# Editing a nanobody against the UPF0122 protein IAB59_05715

The target was the UPF0122 protein IAB59_05715 from the Terrabacteria group, or possibly one domain of it: MEELVYYTILYDIYGSLLTEKQKDYFEEYYFKNLSLSELANKYNISRNAIHKQIKETIKRLENYEDNLHLAKKNEMLENIITNISDEELKRKLQEVISL

The starting nanobody (VHH) was: DVQLVESGGGLVQPGGSLRLSCAASGFILSAYRAGWFRQAPGKEREFIGAILPNSGLAFYAVSVKGRFTISRDNSKNTLYLQMNSLRPEDTAVYYCAAAGAGGTFSSSEPGYWGQGTLVTVSS

The predicted pose of the binder on its target:
Amino acid sequence: MEELVYYTILYDIYGSLLTEKQKDYFEEYYFKNLSLSELANKYNISRNAIHKQIKETIKRLENYEDNLHLAKKNEMLENIITNISDEELKRKLQEVISL
Amino acid sequence: DVQLVESGGGLVQPGGSLRLSCAASGFILSAYRAGWFRQAPGKEREFIGAILPNSGLAFYAVSVKGRFTISRDNSKNTLYLQMNSLRPEDTAVYYCAAAGAGGTFSSSEPGYWGQGTLVTVSS
Repeated sequence: MEELVYYTILYDIYGSLLTEKQKDYFEEYYFKNLSLSELANKYNISRNAIHKQIKETIKRLENYEDNLHLAKKNEMLENIITNISDEELKRKLQEVISL
Repeated sequence: DVQLVESGGGLVQPGGSLRLSCAASGFILSAYRAGWFRQAPGKEREFIGAILPNSGLAFYAVSVKGRFTISRDNSKNTLYLQMNSLRPEDTAVYYCAAAGAGGTFSSSEPGYWGQGTLVTVSS
């Protein structure tokens, strides 16, 4: 559960930077629940090749986060926002997170 | 103040469909990961699925994949759970929840929760 959630958070932030094929494999595996075998049959490649592509995609997402820290920055901002009473300021800061 | 209010629960026959709504106030729902949990009598709370703030993509627990769909209407600040092909084991109190960016729906991280709406699947 925690690993799934983390990879989906990174995908939500950085997924647009991936190739179309990387996006297709990641989304079909994690959001559409196709098994590695189902993906292998769909794309006519080995199960190991699908698994390797997904692993490489995860590494690319992690590398973006290791260099850009957007997920970490959003987490830090949310912790700050939780304690703000000014509703207009809170709304403005939430817009920053949603960019 | 933050509030989540579920509605749409009720009695439905096996194989039937039901749509739950969760109206959010006091915060922008689309800035948060939002989703659904359920708790059957005598069981622990079970994660159903969530929708991501930026992409709007949803992901689901294995127990409900292919039968349940989560969506969000940002103009109404409302989260939905469409439940199809309902089974007696889907009987539970259903909760809407929201967690901040980078947070989880785990029991160790406090989030915002609704009061719940009862869904009963029975012939």

The site was mostly helical and drew on three stretches of the target: M1 to I13, E27 to E38, and N74 to L99. It mixed acidic and neutral polar residues with hydrophobic ones. Numbering runs sequentially along each chain and follows no antibody scheme.

Every structure and every effect on binding below came from a prediction model, and none was measured. Each mutant was built on the best design so far, called the template, and compared with it. Edits are always in the binder. The first template was the starting nanobody, which the model could not place reliably on the target.

## 1. F59N

F59N, in CDR2, left predicted binding about the same. A small amide replaced an aromatic ring, but neither version docked convincingly, so there were no trustworthy contacts to compare. The starting design remained the template.

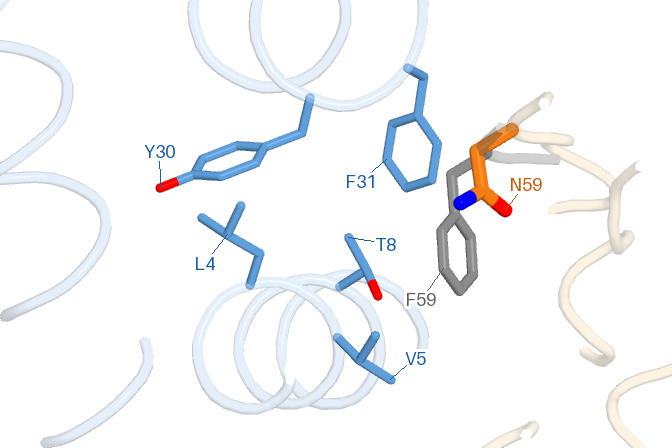
Binder edit F59N with target L4, V5, T8, Y30 and F31, showing the old side chain in gray, the new one in orange and the target's residues in blue. Each close-up shows one of several predicted models, with close polar atoms joined by dashes; the description keeps to bonds found in a majority of the models.

## 2. L52Y, N54G, G103K

With L52Y and N54G in CDR2 and G103K in CDR3, predicted affinity fell. The edits added a ring, removed an amide and introduced a positive charge. The binder's placement stayed uncertain, so contacts could not explain the drop, and the mutant was discarded.

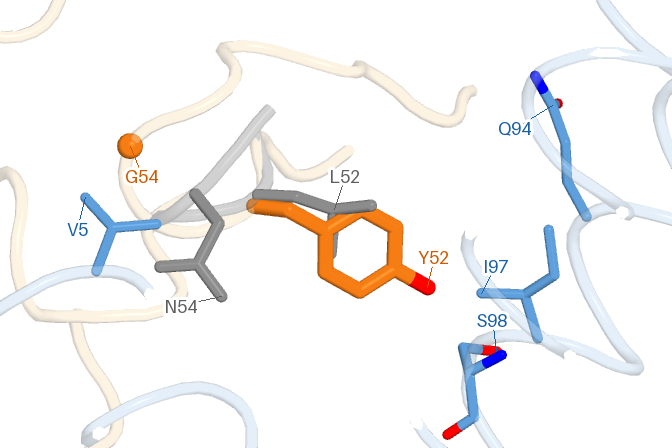
L52Y and N54G near target V5, Q94, I97 and S98, with the old binder superimposed on the new pose.

## 3. P53N, L57Y, A58V

The CDR2 edits P53N, L57Y and A58V made the nanobody less likely to bind, by the model. Losing the proline may have loosened the loop, but without a dependable complex that was only a guess. None was kept.

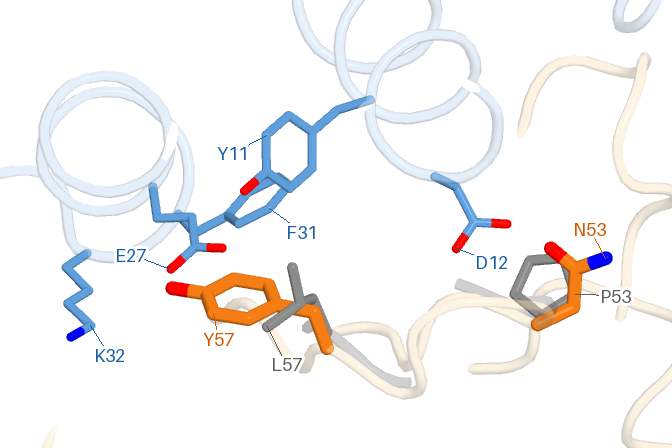
L57Y and P53N with target Y11, D12, E27, F31 and K32.

## 4. Y32R, L52Y, G100N

Y32R, L52Y and G100N, one in each CDR, left predicted affinity essentially unchanged. The model still found no settled orientation, so the tie said little about what these positions would tolerate in a formed interface. The template stayed as it was.

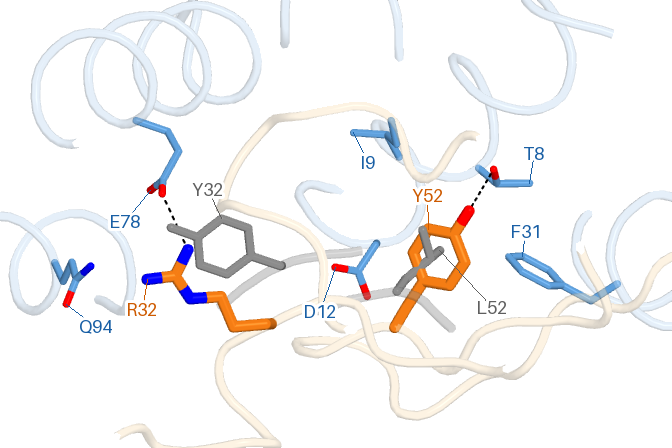
L52Y and Y32R with target T8, I9, D12, F31, E78 and Q94.

## 5. Y32R, N54D, G103E

Combining Y32R with N54D and G103E gave weaker predicted binding. The new carboxylates might have been repelled by the site's acidic residues, although the docking was too uncertain to show this. The edits were dropped.

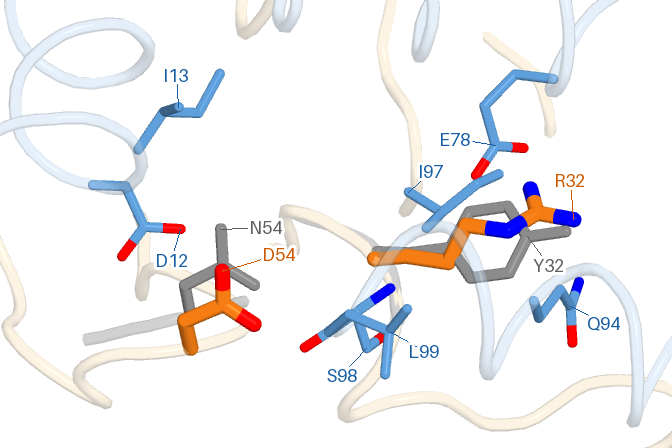
N54D and Y32R with target residues including D12, I13, E78, Q94 and L99.

## 6. F27Y, S55G, G102A

The mutant carrying F27Y, S55G and G102A was inferior by the score and was set aside. CDR1 gained a hydroxyl, CDR2 lost its serine side chain at 55 and CDR3 gained a methyl group. No reliable interface emerged to explain the result.

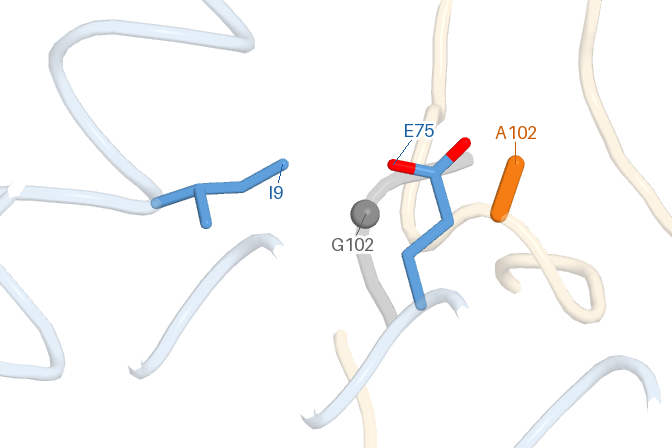
G102A beside target I9 and E75.

## 7. I28Y, P53G, A58W

After I28Y, P53G and A58W, predicted affinity decreased. Large aromatics can bury a lot of surface, but adding them alongside a flexible glycine did not produce a defined binding mode. The starting sequence was still the template.

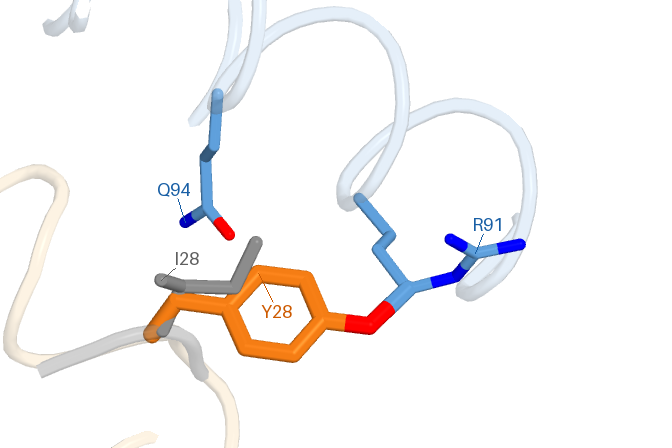
I28Y beside target R91 and Q94.

## 8. N54R, T104G

N54R in CDR2 and T104G in CDR3 made predicted binding stronger, and this mutant became the template. The nanobody now adopted a definite pose. Its R54 lay against target D12, hydrogen-bonded to that residue through its own backbone, and reached the backbone of target L99 with its side chain. Binder G104 made no consistent contact.

Arginine is long, positive and rich in hydrogen-bond donors, which plausibly suited this acidic neighbourhood. Glycine may also have helped by letting CDR3 bend, and the two effects were never separated.

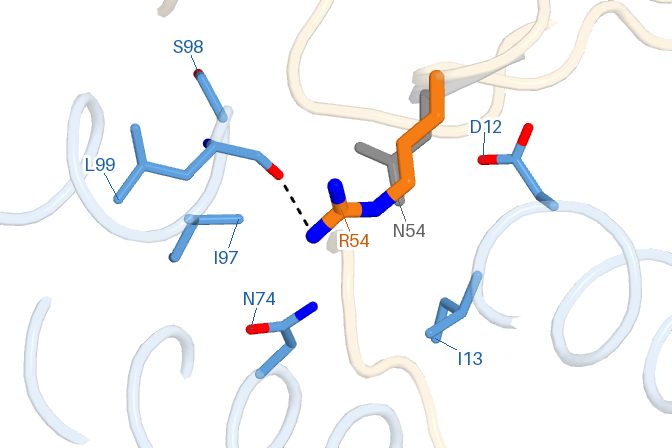
N54R with target D12, I13, N74, I97, S98 and L99.

## 9. I28T, G102S, G103R

With I28T, G102S and G103R, predicted affinity rose, and all three were carried forward. Binder G102 had only grazed target E75. Serine settled against N74 and E75, hydrogen-bonded to the E75 backbone, and used its own backbone to bond with E78. Binder position 103, previously unengaged, gained a salt bridge to target E78 and a hydrogen bond to N79.

Meanwhile, binder position 28 lost a faint touch on target Q94, and framework F47 came away from target M1. The new polar contacts between CDR3 and an acidic helix were the likeliest source of the gain, though no edit was tested alone.

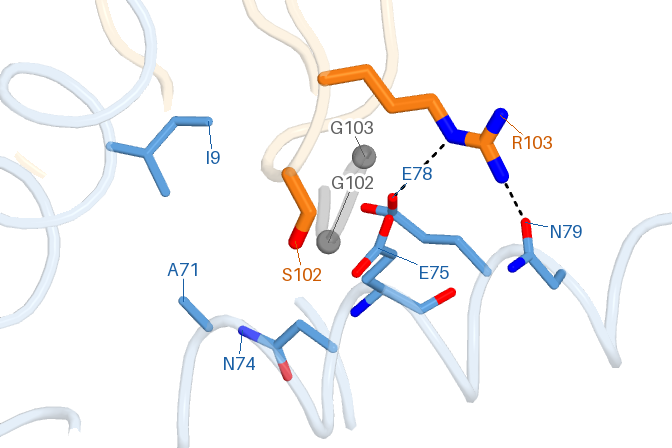
G102S and G103R with target residues including N74, E75, E78 and N79.

## 10. R33I, G100R

R33I together with G100R weakened predicted binding, so the template was retained. Binder R33 had hydrogen-bonded to target T8, which an isoleucine side chain cannot do. Binder R100 leaned on target E78, where glycine had made only slight contact, and bonded to T82. Either the T8 bond was worth more than these additions or the loop needed its glycine, or perhaps both.

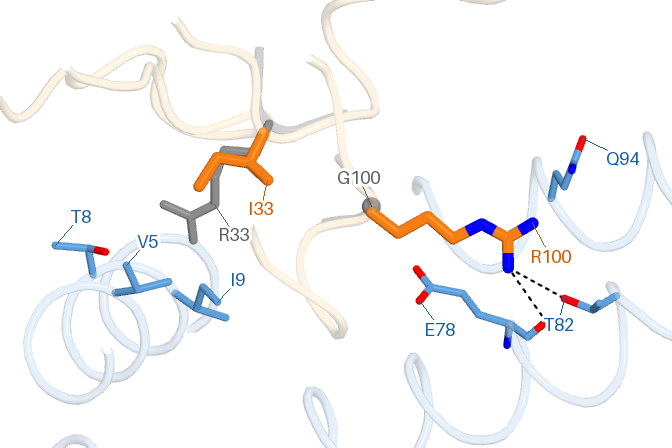
G100R and R33I with target V5, T8, I9, E78, T82 and Q94.

## 11. A31L

The single CDR1 edit A31L increased predicted affinity and joined the template. Alanine had just brushed target S98. Leucine rested along Q94, E95 and S98, and its backbone hydrogen-bonded to S98.

Here the credit belonged to one edit. Glutamine and glutamate have nonpolar methylene groups below their polar tips, and leucine was probably long enough to cover them where alanine fell short.

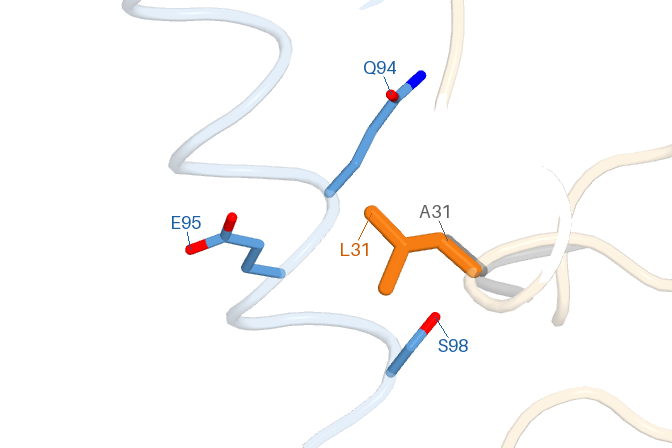
A31L beside target Q94, E95 and S98.

## 12. L52Y, F59L, S102V

L52Y, F59L and S102V made predicted binding far weaker and were rejected. The pose shifted. Binder position 52 moved from target D12 and F31 to T8, I9 and D12, with a hydrogen bond to T8. Binder L59 touched target L4, V5 and T8 but no longer F31. Binder V102 met target I9, giving up serine's contacts with N74 and E75 and its backbone and side-chain bonds to E78.

Elsewhere, binder R33 lost target T8, binder R54 stopped resting on target L99, and the backbone-to-backbone bond between framework Y60 and target F31 disappeared. The new contacts apparently could not repay such widespread disruption.

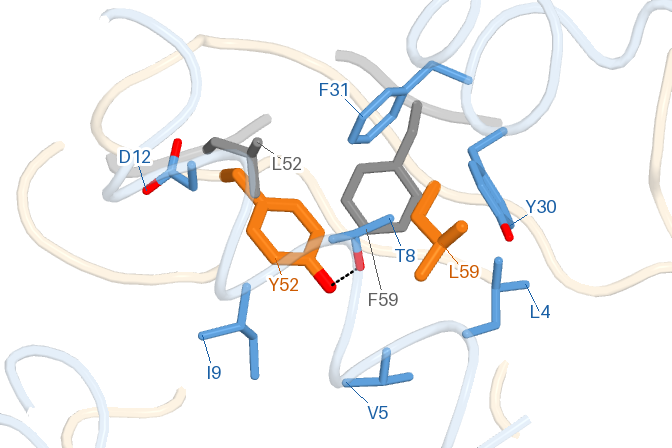
L52Y and F59L with target residues including V5, T8, I9, D12 and F31.

## 13. L31D, F59S, S102N

With L31D, F59S and S102N, predicted affinity fell steeply, and the template stood. Binder D31 still met target Q94 and E95 and bonded to S98, but it put a negative charge close to E95. Binder S59 kept target F31 and lost T8. Binder N102 kept target N74 and the backbone bond to E78, but lost E75 and the side-chain bond.

Charge repulsion and thinner packing probably both contributed. A new bond from binder R54 to the backbone of target S98 did not compensate.

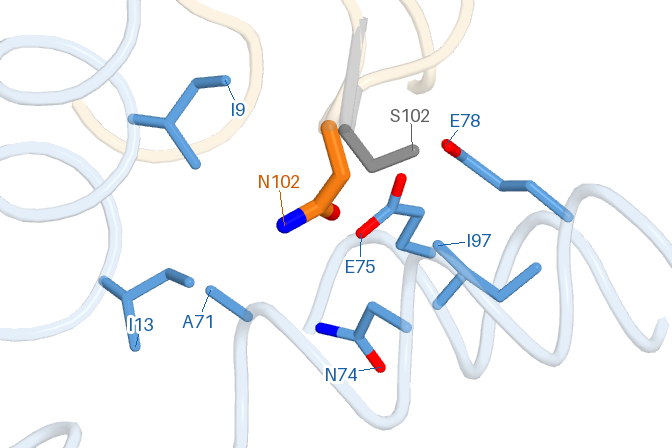
S102N with target residues including A71, N74, E75 and E78.

## 14. S106I

S106I, in CDR3, was inferior by the score and was not kept. Both serine and isoleucine touched target M1, so the local contacts did not explain the decline. The backbone bond between binder Y60 and target F31 was lost, suggesting that the bulkier side chain nudged the binder out of alignment.

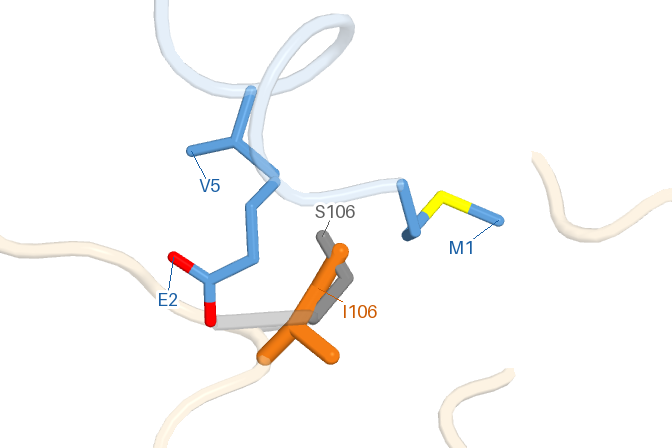
S106I beside target M1, E2 and V5.

## 15. L52G, A101P, E109N

L52G, A101P and E109N left the nanobody much less likely to bind, by the model, and were discarded. Binder G52 only skimmed target D12, whereas leucine had sat against D12 and F31. Binder P101 contacted target I97 and S98 but lost alanine's backbone bond to E78, consistent with proline having no amide hydrogen. Binder N109 grazed target N79.

The binder's R33 bond, R54 packing against target L99 and Y60 backbone bond went too. Extra contacts with target L4, V5 and A71 did not offset this.

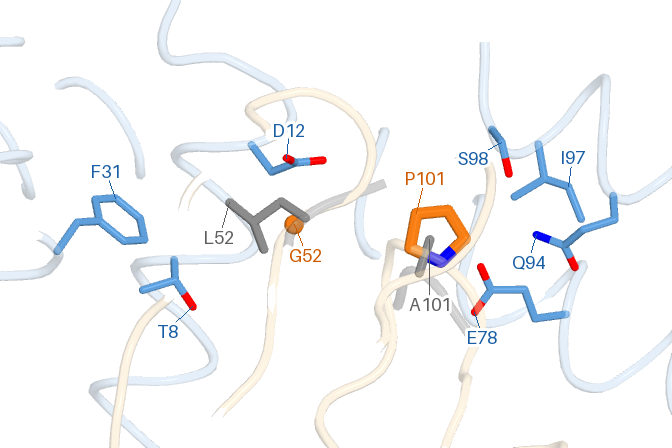
A101P and L52G with target residues including D12, F31, E78, I97 and S98.

## 16. L31S, S55T, S102G

L31S, S55T and S102G caused a large decrease in predicted affinity, leaving the template in place. Binder T55 preserved serine's hydrogen bonds to target D12 and added packing, so the two shortened side chains looked more responsible. Binder S31 scarcely reached target S98, and G102 lost the bonds to target E78, making only light contact with A71, N74 and E75.

The same R33, R54 and Y60 interactions vanished again, despite new packing around target V5, T8 and I9.

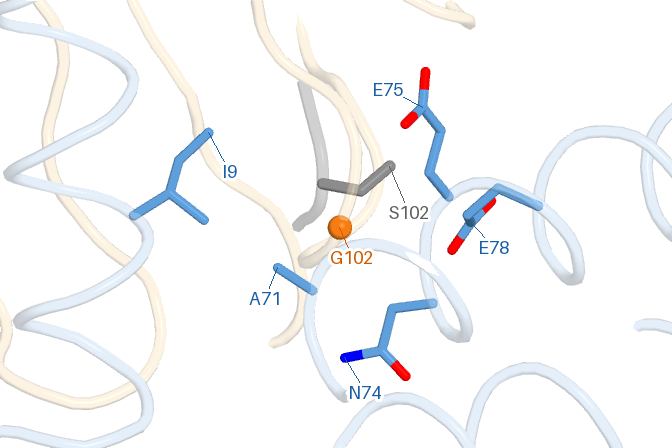
S102G with target I9, A71, N74, E75 and E78.

## 17. L52V, L57F, S106P

For L52V, L57F and S106P, predicted binding was weaker, and none was retained. Binder V52 and P106 kept their predecessors' partners, while F57 held target E27 and F31 but lost Y11. Binder F59 picked up target L4 and V5.

However, the S55 side-chain bond to target D12 was lost, along with R54's packing against target L99 and the Y60 backbone bond. CDR2 seemed sensitive to shape even when its residues stayed hydrophobic, though the CDR3 proline could have shared the blame.

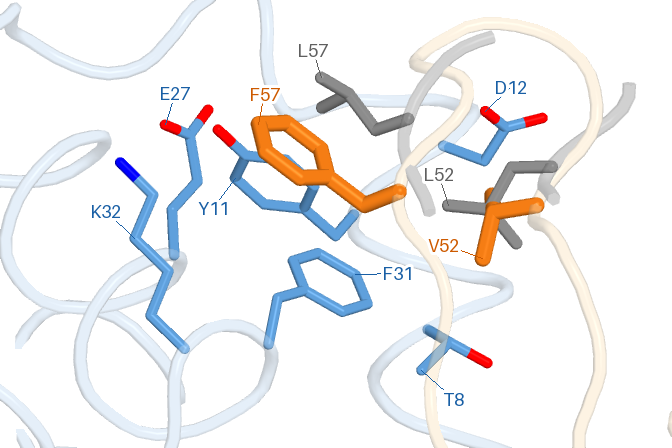
L57F and L52V with target T8, Y11, D12, E27, F31 and K32.

## 18. Y32F, E109N, G111A

The mutant with Y32F, E109N and G111A was superior by the score and became the template. Contacts at the edited positions did not explain why: binder F32 met target Q94 as tyrosine had, and positions 109 and 111 had no lasting contact before or after.

The gains appeared elsewhere. Binder L52 reached target T8, the backbone of framework A61 bonded to target N33, and framework K65 rested against target L34. The edits may have adjusted how the loops sat, or removing a negative charge may have eased the approach to an acidic surface.

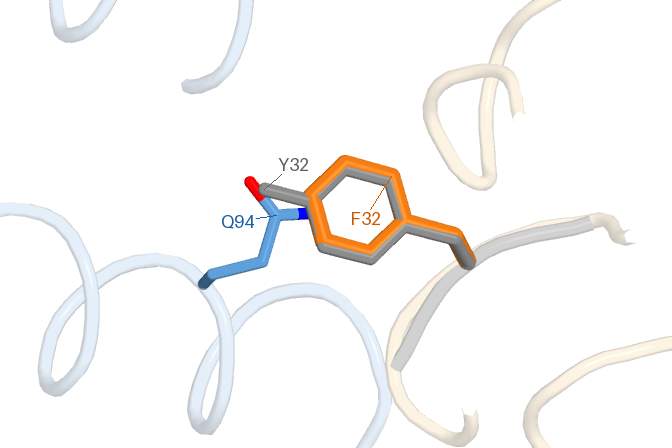
Y32F beside target Q94.

## 19. L31G, R54L, A58V

With L31G, R54L and A58V, predicted affinity decreased, and the edits were dropped. Binder G31 kept only glancing contact with target Q94 and S98. Binder L54 retained its backbone bond to target D12 and lay against D12, I13 and S98, but could not reproduce arginine's side-chain bonds to the backbones of D12, I13 and L99.

Binder position 58 remained marginal to target F31, and the recently gained A61 and K65 contacts disappeared. The losses at 31 and 54 were the more plausible causes.

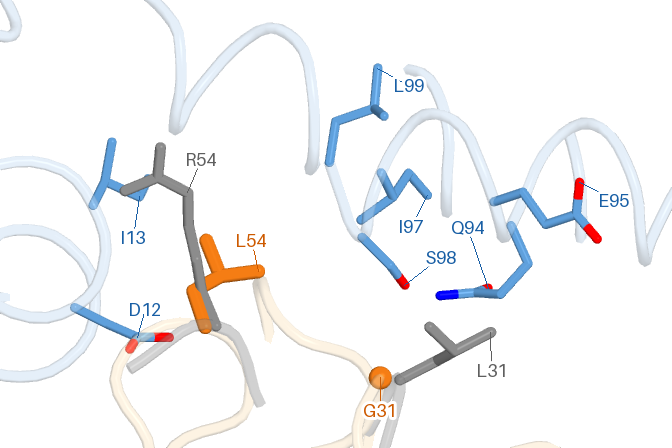
R54L and L31G with target residues including D12, I13, Q94, S98 and L99.

## The final design and what this target wants

The best design was mutant 18, which carried I28T, A31L, Y32F, N54R, G102S, G103R, T104G, E109N and G111A. Its predicted binding was far stronger than the starting nanobody's, and its interface was modelled with confidence.

Its sequence was: DVQLVESGGGLVQPGGSLRLSCAASGFTLSLFRAGWFRQAPGKEREFIGAILPRSGLAFYAVSVKGRFTISRDNSKNTLYLQMNSLRPEDTAVYYCAAAGASRGFSSSNPAYWGQGTLVTVSS

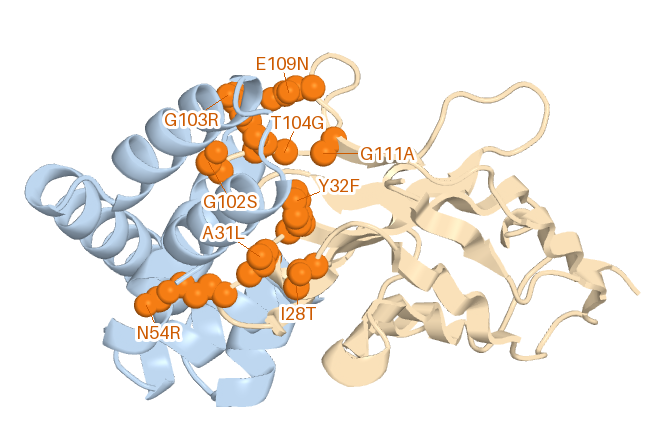
The whole final complex, with the target in pale blue, the binder in pale orange and the side chains that differ from the start as orange spheres.

In CDR2, the predictions favored hydrogen-bond donors around target D12, namely a long arginine at 54 and a small hydroxyl at 55. Beside them, hydrophobic binder residues L52, L57 and F59 covered target F31 and the nearby T8 and Y11. The framework extended this patch: Y60, A61, V62 and K65 met target N33, and K65 formed a salt bridge with target E38.

In CDR1, they favored leucine at 31 against the target's Q94 to S98 stretch, the only gain traced to a single edit. Next to it, an aromatic at 32 met target Q94 and R33 bonded to target T8.

In CDR3, they favored an available backbone at 101 and a small serine at 102, both bonding to target E78. Binder R103 bonded to target N79, although its earlier salt bridge was absent from the final model.

Judging mostly from combined edits, the predictions disfavored a tiny or acidic residue at 31, a hydrophobic replacement for R33 or R54, resizing L52 in the formed interface, proline at 101 and replacing S102. Isoleucine at 106 was unfavorable on its own. Every mutant that lost the backbone bond between binder Y60 and target F31 had weaker predicted binding, so the model favored edits that added contacts while preserving those elsewhere.